Interviewer: The target is a LytTR family DNA-binding domain-containing protein: MPDFNTFIIDDEPDAGHLLKSLMEEFPAIQVKQIFIDALKALDVVIMEQPRVIFLDIDMPEISGLEFLLQVNKFSPDTKVVFVTAFKNYALEALQNNAFDFICKPISREELRRVVYKIIASVKQESNKTTKDTPQRVLLKTAEGHHYVSVENVLYLEADSNYTNLVLKDGKRLLSSVNLGRIHNQFPKEEFVRISRKHIINKNYLTFMNFCKHYCLVSDNGEEYKLEVSLKMKDLKRELE

The starting minibinder is: MKLTPEEEEKVAYAAELMREYIRKNGKNFRGIVKYLKEEKGITLTQKERLALLTARIEFVLEMRAQ

This is the structural model for those sequences.
Amino acid sequence: MPDFNTFIIDDEPDAGHLLKSLMEEFPAIQVKQIFIDALKALDVVIMEQPRVIFLDIDMPEISGLEFLLQVNKFSPDTKVVFVTAFKNYALEALQNNAFDFICKPISREELRRVVYKIIASVKQESNKTTKDTPQRVLLKTAEGHHYVSVENVLYLEADSNYTNLVLKDGKRLLSSVNLGRIHNQFPKEEFVRISRKHIINKNYLTFMNFCKHYCLVSDNGEEYKLEVSLKMKDLKRELE
Amino acid sequence: MKLTPEEEEKVAYAAELMREYIRKNGKNFRGIVKYLKEEKGITLTQKERLALLTARIEFVLEMRAQ
């Protein structure tokens, strides 16, 4: 499991320690140091090139924005997340290439969202260095955003205005995005809508009965029988 | 955030004074800015201050590379 060397930079020590304690639920995040002196922190960030920093925007002597500009120049792969009491700073931070922001008081939900975004971003960077990079889709769920590898999805199932993703090895994930909209996030050449309720991954389609209007989606001996309501002509064209 | 030629000359001069200050007193940026203002009469705009901060980082990196 990758460990992300993380610094916290906040001139209020209690705030830095609170954030560190909240991060204990995320094994991927390893807080290496908490800094209260922004200029000292900047020197260490430039030298050690941590994967992630959590940075208070409103600090004496050097603002968080000034800090961000230096990090972007000298440690461009470092992900800078602002922690701010004021939402109006968030737009300016993002316009200057901050990775994300968290509003004070820090909630577990906001922190989880940002941490999962960091994890997803690091995985994407790693995949760019390989020839066989798998496609991934970032899905909105009730607990935040969750990356799903396209190759792990067997089929999608409508659940009112939500979508169940049925994954390999019997796993399921509930997205807060409806079936029609979530389809747009998946490769259309591989994901075919077969009814009002279902979109299948063609790569796992093992049997199609046009006369009786069903198909089988299969993975490692697990079979899923799904009703098909598309006309045979249209469905054959989509499955070619 | 391009500097004018006049701003570039001002920052370059400030950077030379800064390098001398760091060799004798340390690399604290607040101290450097205060020294420039109070002892050298140099008051920096925010654009010039950011350029000086960049020059400070470059100098610190040069010192560690030796």

Designer: Every structure and effect on binding here is a computational prediction, not a measurement.

Interviewer: Tell me whether mutating the binder with F29Q, L50Y and I57N affects binding.

Designer: It seems to: predicted binding weakens sharply, so the starting design stays. No reliable pose emerges. Polar replacements may spoil the packing of Phe29 on target Leu39 and of Ile57 on target Leu42, Ile46 and Phe74.

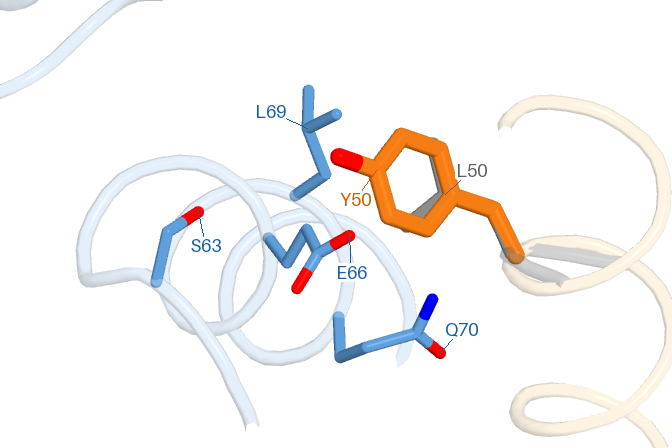
L50Y overlaid near target Glu66 and Gln70, with the old side chain gray, the new orange and target residues blue. These views use one predicted model apiece and draw its polar contacts as dashes; only those that persist from model to model count as bonds in the text.

Interviewer: Is the F29M, I57V, E58R variant worth synthesizing for tighter binding?

Designer: Probably not; predicted binding looks unchanged, so it is dropped. Met29 and Val57 preserve most of the hydrophobic contacts. Arg58 still touches target Phe74, but puts positive charge near target Lys73.

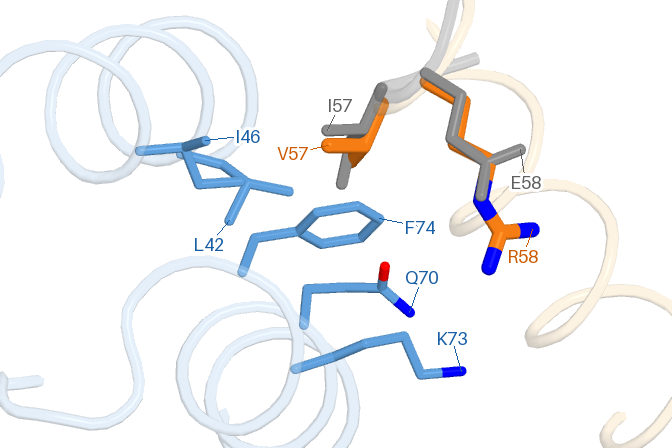
I57V and E58R beside target Ile46, Lys73 and Phe74.

Interviewer: Assess whether Q46K is likely to gain or lose affinity.

Designer: It is predicted to gain, making it the best design so far. Gln46, on the binder's third helix, only grazes target Glu66, whereas positively charged lysine forms a salt bridge with it.

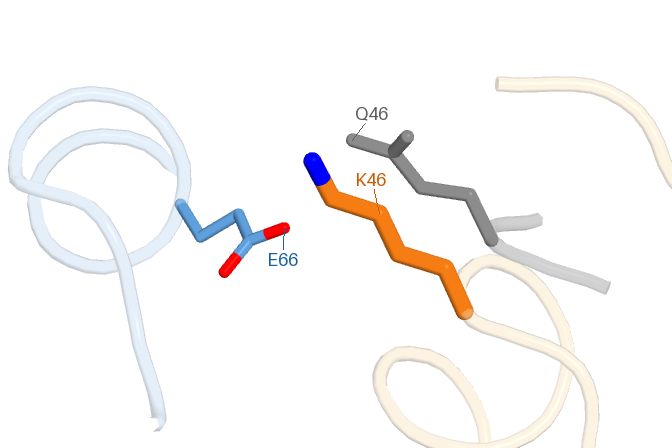
Q46K beside target Glu66.

Interviewer: With K46Q, L50N and R56Y, would the binder hold on more firmly?

Designer: No, less firmly in the prediction, so none is kept. Salt bridges to target Glu66 and Asp43 disappear, a plausible cause, although Asn50 still touches the former and Tyr56 hydrogen-bonds to the latter.

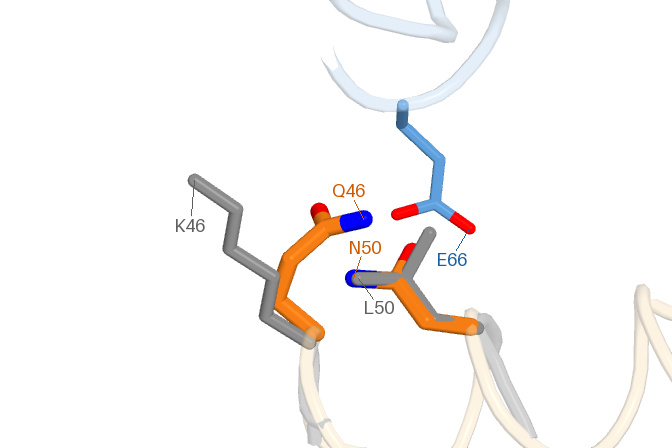
L50N and K46Q with target Glu66.

Interviewer: Could K46Y, L53M and E58K cost the binder some grip?

Designer: Yes, the modelled grip loosens greatly, and they are discarded. The pose is uncertain, but the mutations remove the charges pairing with target Glu66 and Lys73, and Lys58 may repel the latter.

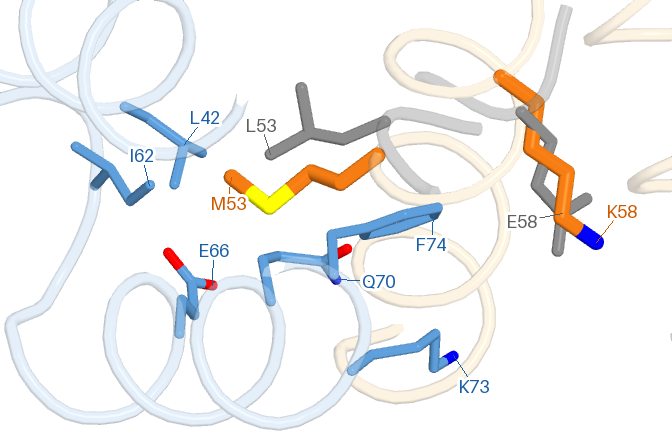
L53M and E58K near target Leu42, Gln70 and Lys73.

Interviewer: Do K27M, T54A and E58D affect binding?

Designer: They seem to: predicted binding improves, and all carry forward. The binder shifts, and its loop residue Met27 reaches target Ile46 and Leu138, where lysine had no lasting contact. Asp58 keeps the salt bridge to target Lys73. The new packing may outweigh losing Thr54's hydrogen bond to target Gln70 and Lys46's bridge to target Glu66.

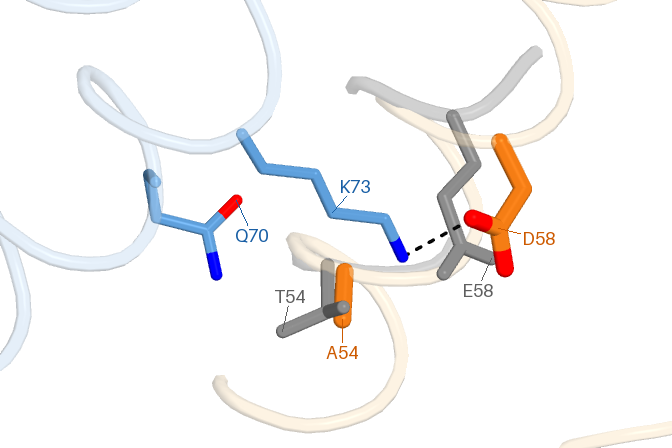
T54A and E58D beside target Gln70 and Lys73.

Interviewer: Is R64F worth making for tighter binding?

Designer: No, it is predicted to bind far worse, with no dependable pose, so Arg64 stays. That arginine hydrogen-bonds with target Phe74, Arg136 and Tyr147. A phenyl ring cannot supply side-chain hydrogen bonds and may fit poorly here.

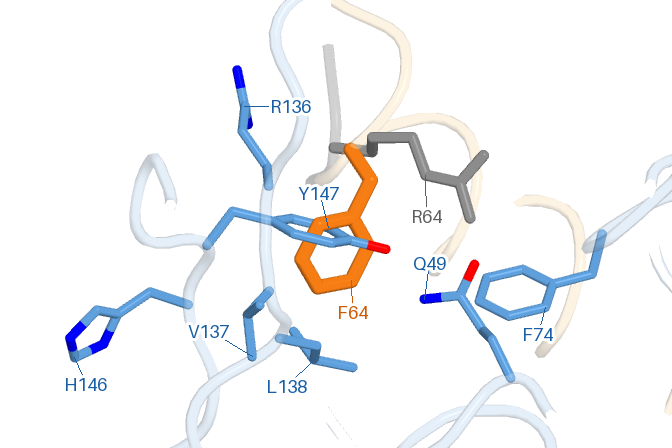
R64F overlaid near target Phe74, Arg136 and Tyr147.

Interviewer: Are F29L, R56Y and I57V likely to gain or lose affinity?

Designer: A large gain is predicted, giving the best design so far. Leu29 keeps phenylalanine's contacts, Tyr56 trades a salt bridge with target Asp43 for hydrogen bonding and packing, and Val57 sits against target Gln70 and Phe74. The pose shifts, bringing binder Met27 against target Asp43 and Met47. R56Y and I57V appeared in discarded variants, so context probably matters.

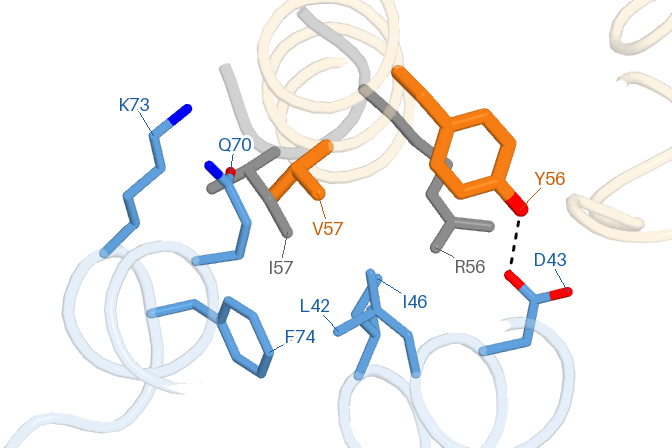
I57V and R56Y beside target Asp43, Gln70 and Phe74.

Interviewer: Would I22V, N25H and L50N make the hold firmer?

Designer: No, the computed hold is about as firm, so they are left out. Positions 22 and 25, on the binder's first helix, make no stable contact either way. Asn50 adds a hydrogen bond to target Ser63's backbone, perhaps offset by contacts lost as the binder moves.

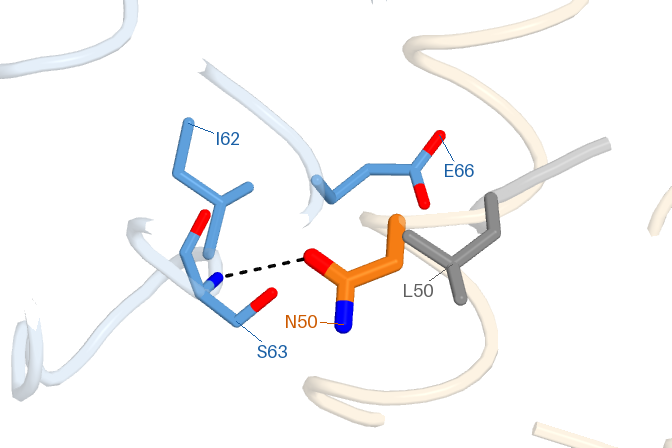
L50N beside target Ile62, Ser63 and Glu66.

Interviewer: Could L53V, A54D and R64L loosen the grip?

Designer: No, the predicted grip tightens, and this becomes the best design so far. Asp54 adds a hydrogen bond to target Gln70 and a salt bridge to target Lys73. The smaller Val53 retains only target Gln70, while Leu64 touches target Met47 as arginine did. Aspartate may drive the gain, but this trial doesn't isolate it.

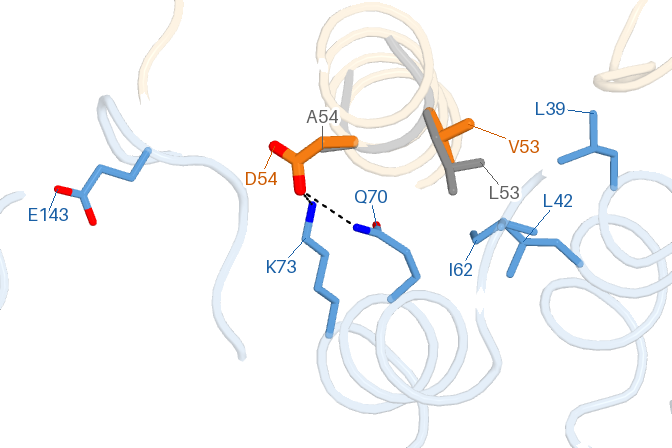
L53V and A54D near target Leu42, Gln70 and Lys73.

Interviewer: Tell me whether V33A, V60F and L61R affect binding.

Designer: Apparently so: predicted binding weakens drastically, without a trustworthy pose, and they are dropped. Ala33 may fall short of target Leu39, Phe60 adds bulk near target Ile46, and Arg61 puts charge where leucine rested on target Phe74 and Leu138.

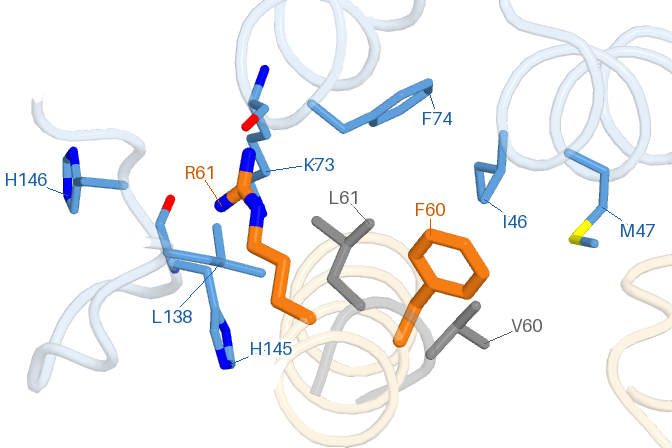
L61R and V60F overlaid near target Ile46, Phe74 and Leu138.

Interviewer: Is the M27K, K46Q, D58E variant worth synthesizing?

Designer: No, it is expected to bind far worse and is set aside. Its placement is unresolved, but lysine probably suits target Ile46 and Met47 less than methionine does. The longer Glu58 might also disturb aspartate's fit against target Lys73, Gly144 and His145.

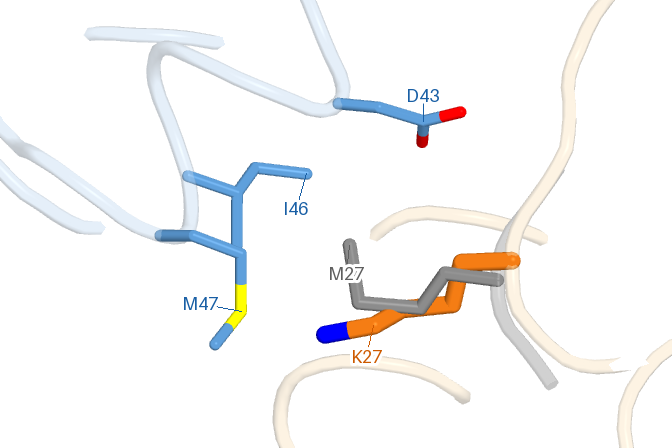
M27K overlaid near target Asp43, Ile46 and Met47.

Interviewer: Is R49K likely to gain or lose affinity?

Designer: Likely neither; predicted affinity holds, and Arg49 stays. Lysine replaces a hydrogen bond to target Glu61's backbone with a salt bridge to its side chain, apparently an even trade.

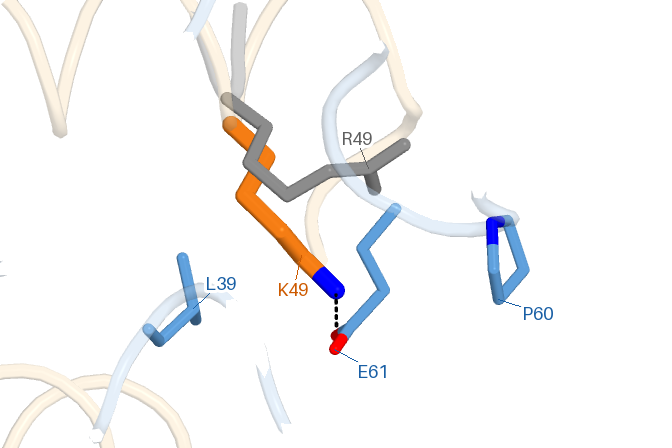
R49K beside target Pro60 and Glu61.

Interviewer: With R30N, V57A and D58G, would the binder hold more firmly?

Designer: No, far less firmly by prediction, so none carries forward. There is no credible pose to inspect, but the mutations remove Arg30's salt bridges to target Asp37 and Glu61, and Asp58's to target Lys73. Alanine also offers less packing surface, and glycine may destabilize the helix.

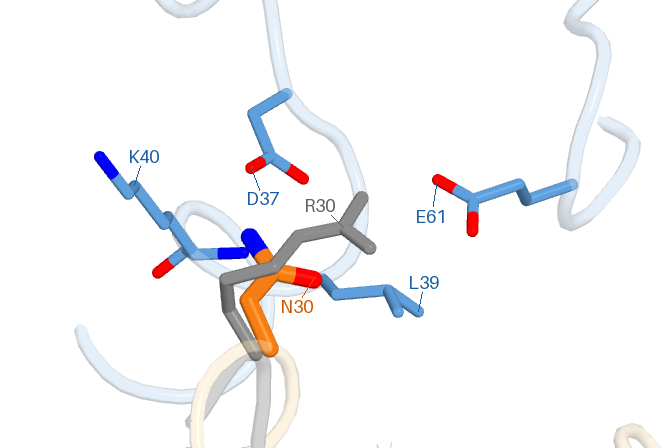
R30N overlaid near target Asp37, Lys40 and Glu61.

Interviewer: Could E62N cost some grip?

Designer: No, the modelled grip stays about as before, and the mutation isn't kept. Glu62 only brushes target His145, and asparagine finds no steady partner, so little seems at stake.

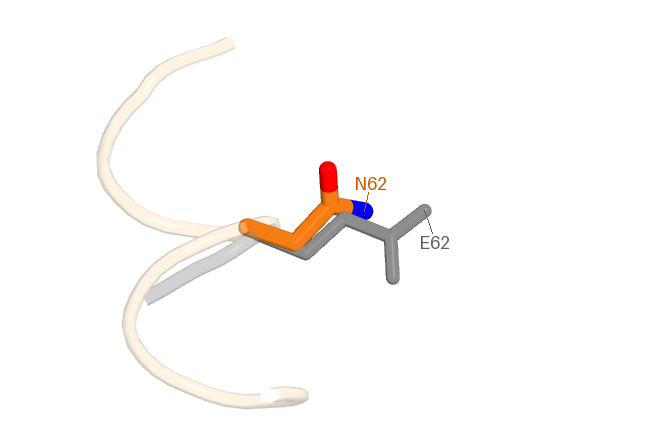
E62N, with no target residue close enough to draw.

Interviewer: Which design is best overall?

Designer: The one that gained L53V, A54D and R64L. It has a confidently modelled interface and is predicted to bind far better than the start.

Its sequence is: MKLTPEEEEKVAYAAELMREYIRKNGMNLRGIVKYLKEEKGITLTKKERLALVDAYVDFVLEMLAQ

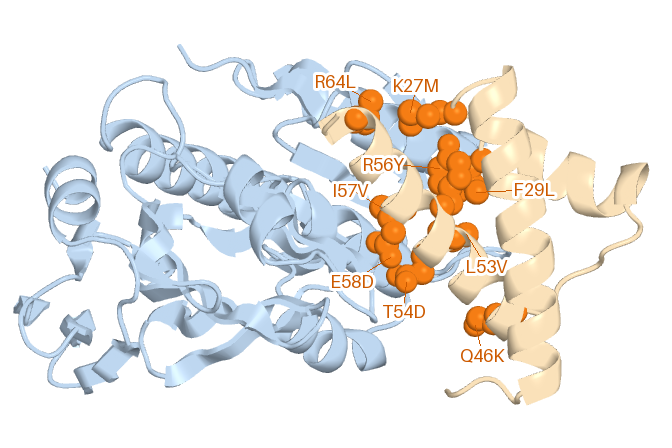
The final complex, target pale blue and binder pale orange, with side chains that differ from the start as orange spheres.

Interviewer: What does this target want from a binder?

Designer: The predictions favor hydrophobic side chains at binder positions 27, 29, 33, 57 and 61, covering target Leu39, Leu42, Ile46, Met47 and Phe74. Around that patch they favor matched polar partners: Arg30 for target Asp37 and Glu61, arginine or lysine at 49 for target Glu61, Tyr56 for target Asp43, and aspartates at 54 and 58 for target Lys73.

They disfavor phenylalanine at binder position 64, at least in the pose where it was tried, along with combinations that put polar groups on the hydrophobic patch or strip away salt bridges. Most mutations came in groups, so these individual preferences remain inferences.